The target is SarZ, an HTH-type transcriptional regulator from Staphylococcus.

Target sequence: MSNSTKKNLDHDLCFLFYITTKEVINRFNKFLKQYNISFPNYMVLSYIEDDEEVFVKTLCNKLFLDSGTISPIVKRLEKKNLVIRKRLPEDERKVMLSLTEEGKELKAQFKNISTQVINQLNLDSDEKEDYYNMMRGFAQKNLSQPEV

Starting minibinder: SSEADLAEFRDLARQARIVIFYHIFGDDDVDDDDMTPEMRRLRAKAASLSPDQIAELMQVLFQGPDPANIRRQIAIFRRLLQ

Predicted starting complex, target first:
Amino acid sequence: MSNSTKKNLDHDLCFLFYITTKEVINRFNKFLKQYNISFPNYMVLSYIEDDEEVFVKTLCNKLFLDSGTISPIVKRLEKKNLVIRKRLPEDERKVMLSLTEEGKELKAQFKNISTQVINQLNLDSDEKEDYYNMMRGFAQKNLSQPEV
Amino acid sequence: SSEADLAEFRDLARQARIVIFYHIFGDDDVDDDDMTPEMRRLRAKAASLSPDQIAELMQVLFQGPDPANIRRQIAIFRRLLQ
Repeated sequence: MSNSTKKNLDHDLCFLFYITTKEVINRFNKFLKQYNISFPNYMVLSYIEDDEEVFVKTLCNKLFLDSGTISPIVKRLEKKNLVIRKRLPEDERKVMLSLTEEGKELKAQFKNISTQVINQLNLDSDEKEDYYNMMRGFAQKNLSQPEV
Repeated sequence: SSEADLAEFRDLARQARIVIFYHIFGDDDVDDDDMTPEMRRLRAKAASLSPDQIAELMQVLFQGPDPANIRRQIAIFRRLLQ
């Protein structure tokens, strides 16, 4: 068998998705360590706009996370005094999130973390655009919103 | 029935997404008291799976429920998640 043996493209592609995702997240975590938060904390905080309230279900949809996954993250952020959880009077299953002042201050320090992570990669502007378009197309075709 | 198969696929797919999430992120910053028994089991399962097994879960998830293969897809999920 030579190096020209047919590669299992499907296996190789799945493995490449796995390893590249882990590397990008590892790079985020190195920057986030100074703030004593993890990448999931960063994701949730980044999607809560300053001075707005957002339903947890809306975050689940935006982040492609199941409610069972996001709930412990949100409870931990509340314990860290970074978010406020409020159950609606008319339906206690509906939970609203907003940032505390400490949460807003911390989120403001996240400015350009994603840019710094991407800048560590050996990509020029054309390559960044190509990856962005490819990954956006992949996500639009293949990722569905989680169901409760 | 096909309705039962779809319902089982959807529930197993939900579990697979949770397992993949904990495998990739490895988030230890979550209190056990904030997790259901199911979530704790799935977090432990995530720690036990190899990269190839995670890729297997991802492949079935990306395919989605396929009527011609749904029972084979369910069998793969059951083997890896239970």

All structures and binding effects here are computed, not measured, and may be mistaken.

## D27→G

Binder loop residue D27 has no steady contact with the target. Is D27→G predicted to be enhancing, neutral or detrimental for affinity?

Enhancing, so this mutant replaces the starting design as the reference, the best design so far. Glycine makes no steady contact either, but binder D29 gains a hydrogen bond to target S38, and binder V30 now packs against target I73. Glycine's flexibility may help the loop settle.

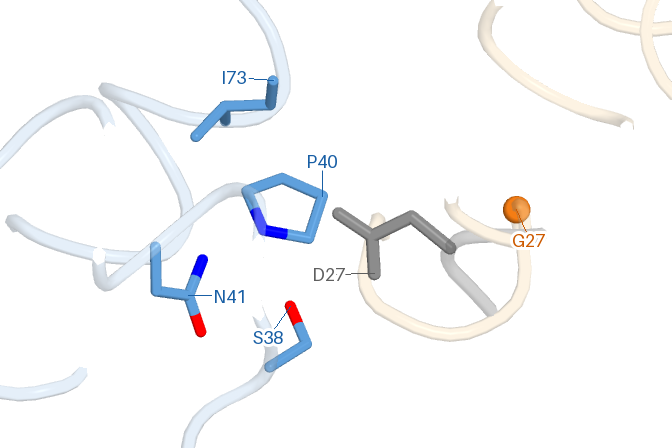
D27→G near target S38, P40, N41 and I73, with the old side chain gray, the new one orange and target residues blue. Only one of the repeated predictions is pictured each time, with dashes for its possible hydrogen bonds; the discussion ignores those that don't recur across predictions.

## D29→Q

In the same loop, D29 hydrogen-bonds to target S38 and N41. Is the D29→Q mutant predicted to bind better than the reference, worse, or the same?

Far worse, with no reliable placement on the target. Glutamine is longer and uncharged, so this site probably needs aspartate's short reach, its negative charge, or both.

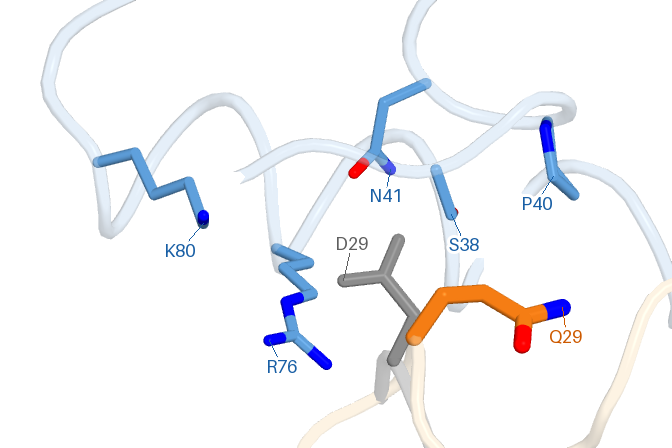
D29→Q with target S38, P40, N41, R76 and K80.

## I18→L

I18, in the binder's first helix, only grazes target D66 and T69. Does the I18→L mutant lose predicted affinity?

Yes, a great deal. Leucine packs against target T69, binder M39 reaches target P72, and binder D28 gains a backbone hydrogen bond to target R76. However, binder D29, V30 and D34 lose contacts with target N41, I73 and P72, respectively. The different branching may shift how the loop sits.

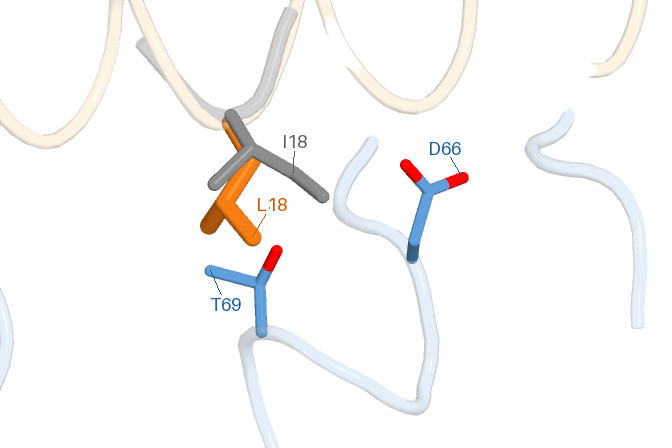
I18→L with target D66 and T69.

## Q59→Y

Q59, in the binder's third helix, rests against target C14. With Q59→Y, is predicted binding increased, decreased or unchanged?

About unchanged, and the reference stays. Tyrosine keeps C14 and also reaches target D10, while binder R17 loses its salt bridge to target D66. There seems to be room for a ring here, but little reward.

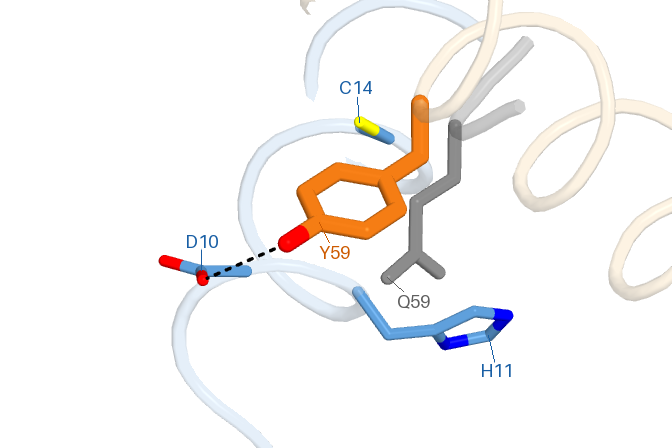
Q59→Y with target D10, H11 and C14.

## R17→I/E56→I/F62→H

Binder R17 forms a salt bridge with target D66, E56 brushes target H11, and F62 packs against target C14. How does R17→I/E56→I/F62→H affect predicted affinity?

It is strongly detrimental, and the modelled complex becomes uncertain. Losing the salt bridge or putting polar histidine at a hydrophobic contact could matter, but the three changes cannot be separated.

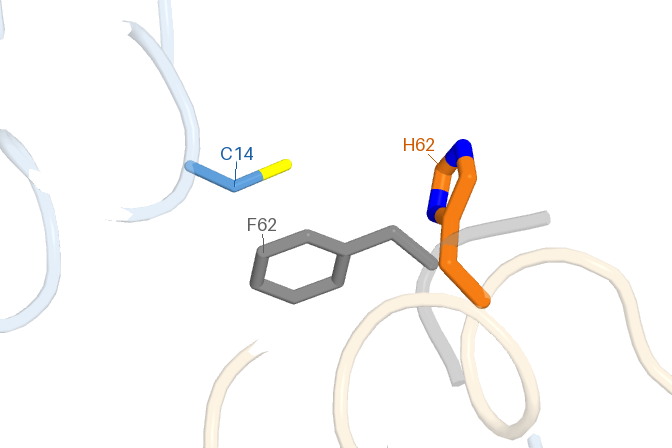
F62→H with target C14.

## M39→Y

M39, in the binder's second helix, lies against target G68 and T69. Should we expect the M39→Y mutant to bind better, worse or the same?

Better, and it becomes the reference. Tyrosine keeps that packing, extends it to target D66 and hydrogen-bonds to D66, although binder R17 loses its salt bridge there. A flat ring probably suits the surface left open by G68, with the hydroxyl supplying a partner for the aspartate.

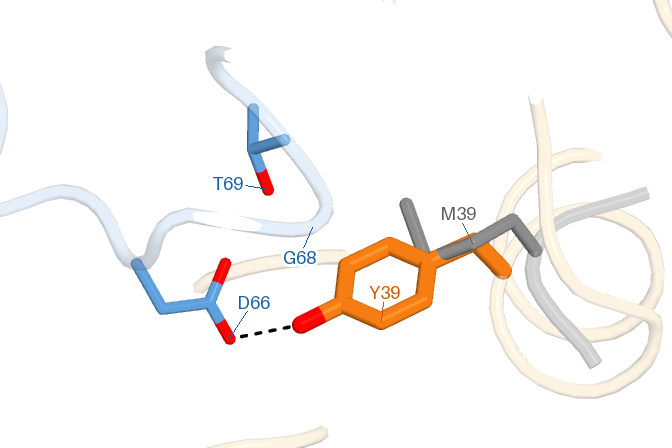
M39→Y with target D66, G68 and T69.

## V30→I

Binder loop residue V30 packs against target P72 and I73. Does V30→I cost predicted affinity?

Yes, the loss is large. Isoleucine keeps P72 but loses I73. The extra carbon may fit poorly in this version of the binder, though that small difference hardly explains so large a drop.

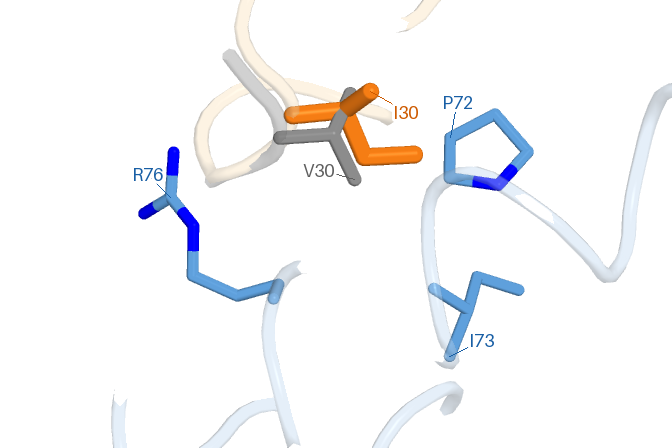
V30→I with target P72, I73 and R76.

## D29→R

Binder D29 now hydrogen-bonds to target S38 and has a backbone hydrogen bond with target R76. Does D29→R increase predicted binding, decrease it or leave it unchanged?

It decreases it sharply, leaving no dependable binding position. Arginine brings a long, positive side chain near R76. Like the glutamine result, this suggests that the site favors a short, acidic residue.

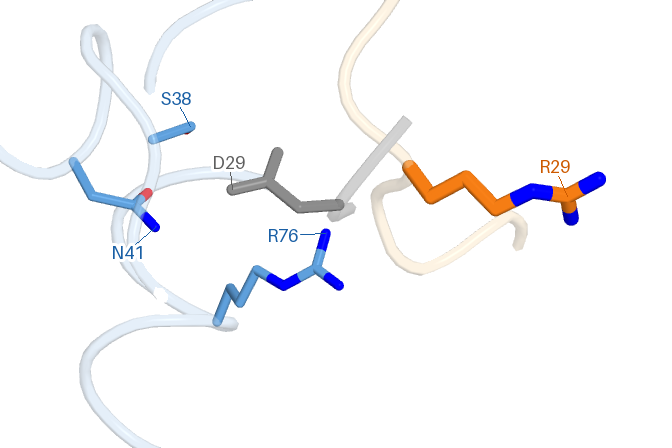
D29→R with target S38, N41 and R76.

## F21→L/Y39→I/E56→Y

Binder F21 nestles among target P40, M43, L65, T69 and I73. Binder Y39 covers target D66, G68 and T69, while E56 has no steady partner. Is F21→L/Y39→I/E56→Y predicted to enhance affinity, harm it or be neutral?

It harms it greatly, and the binder cannot be placed with confidence. Leucine may underfill the F21 site, and isoleucine cannot make tyrosine's hydrogen bond, but no single change can be blamed.

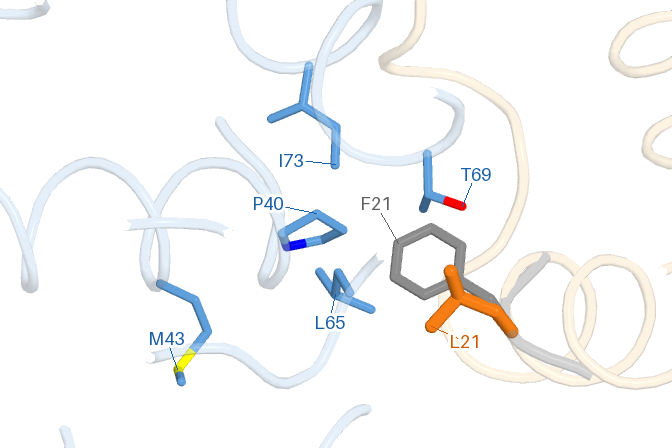
F21→L with target P40, M43, L65, T69 and I73.

## V30→E

Binder V30 still sits against target P72 and I73. Is the V30→E mutant's predicted binding better, worse or the same?

Much worse. Glutamate finds no steady contact. Binder D29 also loses its backbone bond with target R76, D31 its salt bridge to target K79, and D34 its packing on target P72. A charge at this nonpolar spot probably dislodges the surrounding loop.

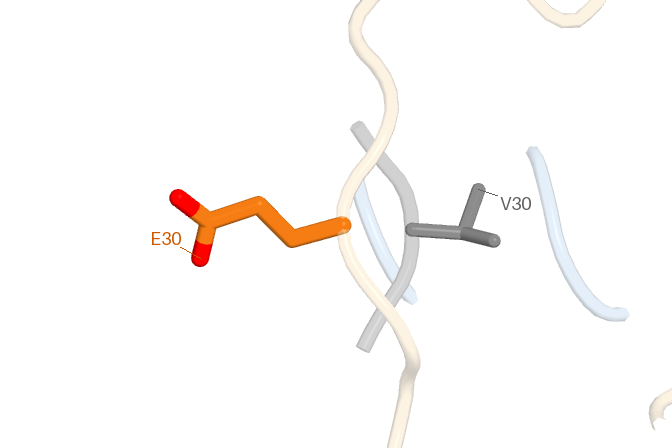
V30→E, with the old binder overlaid on the new pose and no target residue close enough to draw.

## R17→Q/H23→N/V30→I

Binder R17 now lacks a steady partner, H23 packs against and hydrogen-bonds to target Y18, and V30 touches target P72 and I73. Does the R17→Q/H23→N/V30→I mutant lose predicted affinity?

No, it gains affinity and becomes the reference. Q17 makes no steady contact, N23 keeps histidine's interactions with Y18, and I30 touches only P72. V30→I fared badly alone, so one or both of the other changes apparently offset it or alter its fit. The contacts do not show how.

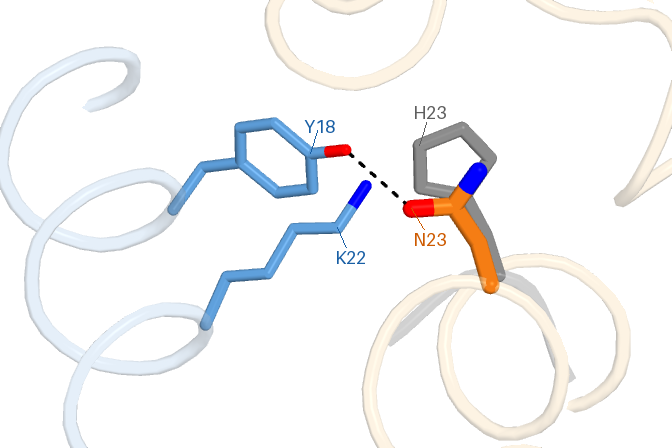
H23→N with target Y18 and K22.

## Y22→P/D52→E/A55→S

Binder Y22 grazes target T69, D52 grazes target F15, and A55 packs against F15. With Y22→P/D52→E/A55→S, does predicted binding rise, fall or hold?

It falls steeply, and no trustworthy arrangement emerges. Proline may disrupt the first helix, and serine adds polarity against an aromatic ring, but neither is tested alone.

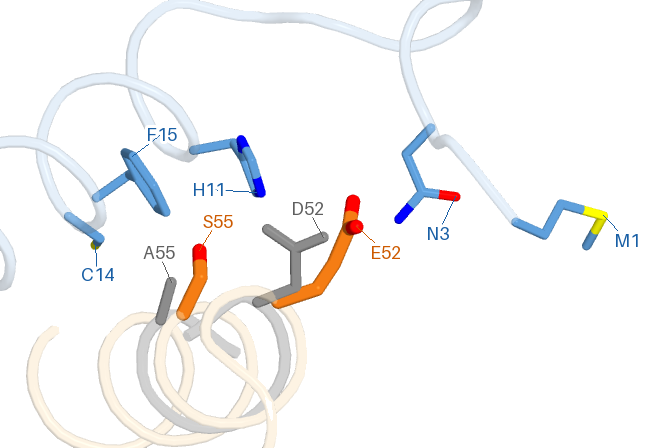
D52→E/A55→S overlaid on the earlier design's pose, with target M1, N3, H11, C14 and F15.

## Q59→E

Binder Q59 still contacts target C14. Is the predicted effect of Q59→E on affinity enhancing, neutral or detrimental?

Detrimental. Glutamate keeps C14 but puts a negative charge near target D10. Repulsion is the likely cause, since the larger but neutral tyrosine was tolerated.

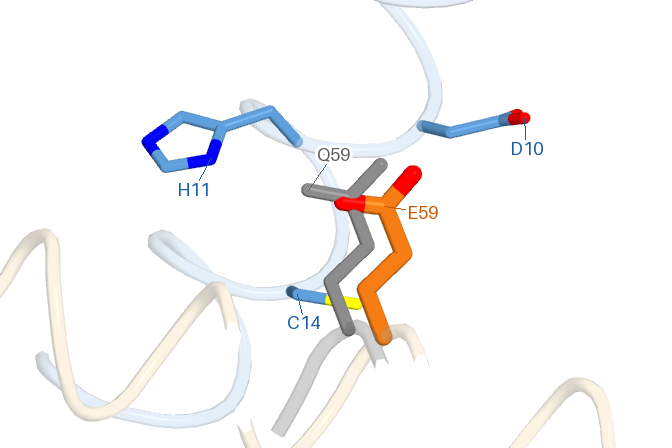
Q59→E with target D10, H11 and C14.

## E56→D

E56, in the binder's third helix, has no lasting target contact. Is the E56→D mutant expected to bind better than the reference, worse, or the same?

Worse, even though aspartate hydrogen-bonds to target H11 and binder D34 gains a salt bridge to target K75. The contacts do not explain the loss. Aspartate's weaker preference for helices might contribute.

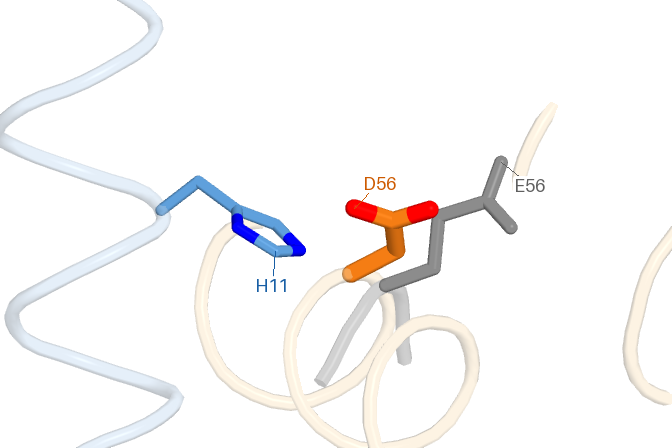
E56→D with target H11.

## Y39→K

Binder Y39 hydrogen-bonds to target D66 and covers D66, G68 and T69. Is predicted affinity lost with Y39→K?

Yes, heavily, and the binder's position becomes unclear. Lysine could in principle pair with D66, but charge seems a poor substitute for the uncharged packing that methionine and tyrosine provide.

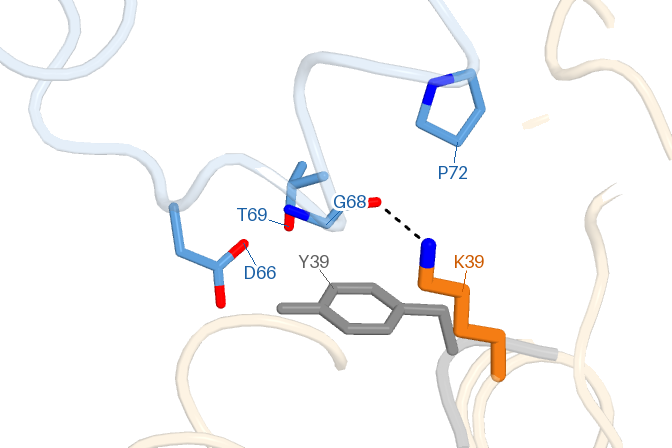
Y39→K with target D66, G68, T69 and P72.

## D32→P

Binder loop residue D32 makes no steady target contact. Does D32→P leave predicted binding increased, decreased or unchanged?

Essentially unchanged, so it is not kept. Proline also lacks a steady contact, and target I73 trades binder F21 for binder I30. The loop appears to tolerate a rigid residue here.

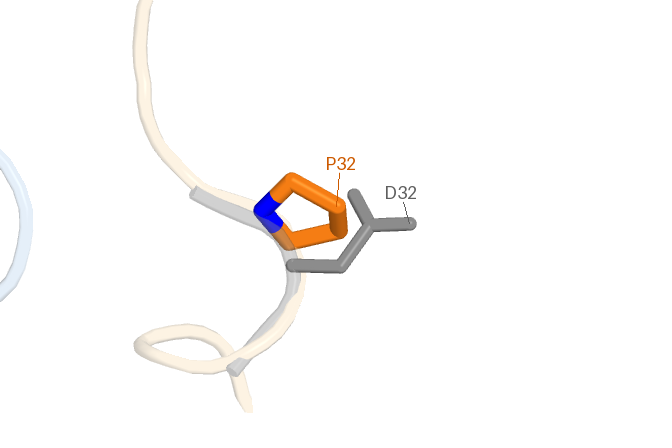
D32→P, with no target residue close enough to draw.

## F25→A/E56→D/R72→E

Binder F25 packs against target I25 and F39, while binder E56 and R72 have no steady partners. How would you classify the predicted effect of F25→A/E56→D/R72→E on affinity?

Roughly neutral, and the reference stays. A25 only skims target I25, F39 and P40, D56 hydrogen-bonds to target H11, and E72 has no steady contact. Binder I30 gains target I73. The F25 ring seems dispensable in this combination, although the changes may offset one another.

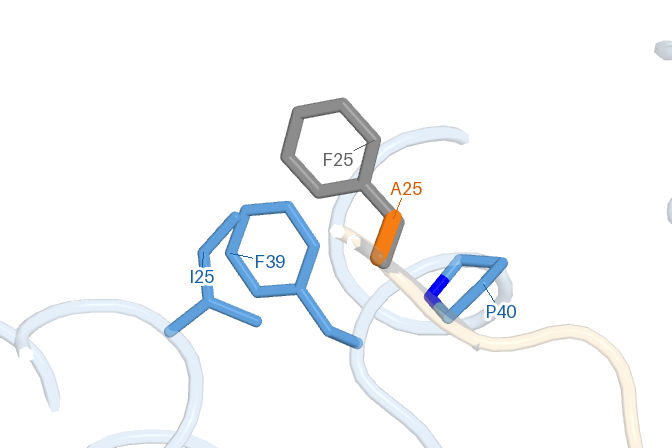
F25→A with target I25, F39 and P40.

## F25→V/Y39→E/Q59→S

Binder F25 touches target I25 and F39, Y39 engages target D66, G68 and T69, and Q59 meets target C14. Is the F25→V/Y39→E/Q59→S mutant predicted to bind better, worse or the same?

Far worse. V25 packs against target I25 and P40, E39 moves to target P72, and S59 hardly reaches C14. Binder R14, D34 and D52 gain contacts with target D66, K79 and H11, respectively, but binder D34 and M35 lose P72, and F62 loses C14. Replacing tyrosine with an acid near D66 is a plausible cause, though it is not isolated.

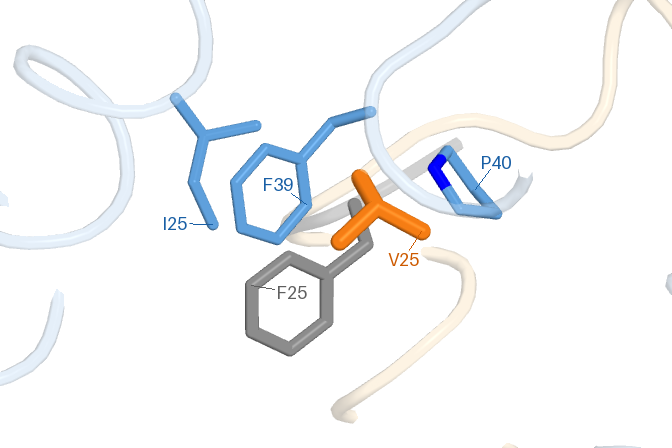
F25→V with target I25, F39 and P40.

## What does SarZ want from a binder?

The best design carries R17→Q/H23→N/D27→G/V30→I/M39→Y. It is predicted to bind far better than the starting design, with a confidently modelled interface.

Final minibinder: SSEADLAEFRDLARQAQIVIFYNIFGGDDIDDDDMTPEYRRLRAKAASLSPDQIAELMQVLFQGPDPANIRRQIAIFRRLLQ

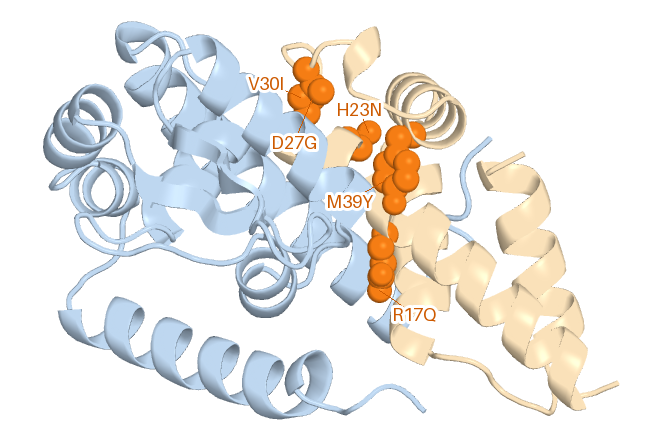
The final complex, with the target pale blue, the binder pale orange and side chains that differ from the start as orange spheres.

The predictions favor tyrosine at binder position 39, covering target G68 and T69 and hydrogen-bonding to D66. They also favor keeping I18, along with F21 in the largely hydrophobic patch around target P40, M43, L65 and I73, although F21 is never changed alone.

In the binder's loop, they favor glycine at 27, aspartate at 29 by target S38 and R76, and a nonpolar residue at 30 against target P72, with isoleucine succeeding only alongside Q17 and N23. Binder D31 and D34 supply negative charge for target K79.

On the target's other patch, binder N23 hydrogen-bonds to Y18, while binder I24, P51, I54, A55, M58, Q59 and F62 pack across target C14, F15 and Y18. Most of these are not tested individually, but position 59 does best uncharged.

The predictions argue against leucine at binder position 18, longer side chains at 29, an acid at 30 or 59, aspartate at 56 on its own, and a charge at 39. An added hydrogen bond or salt bridge does not by itself ensure better predicted binding.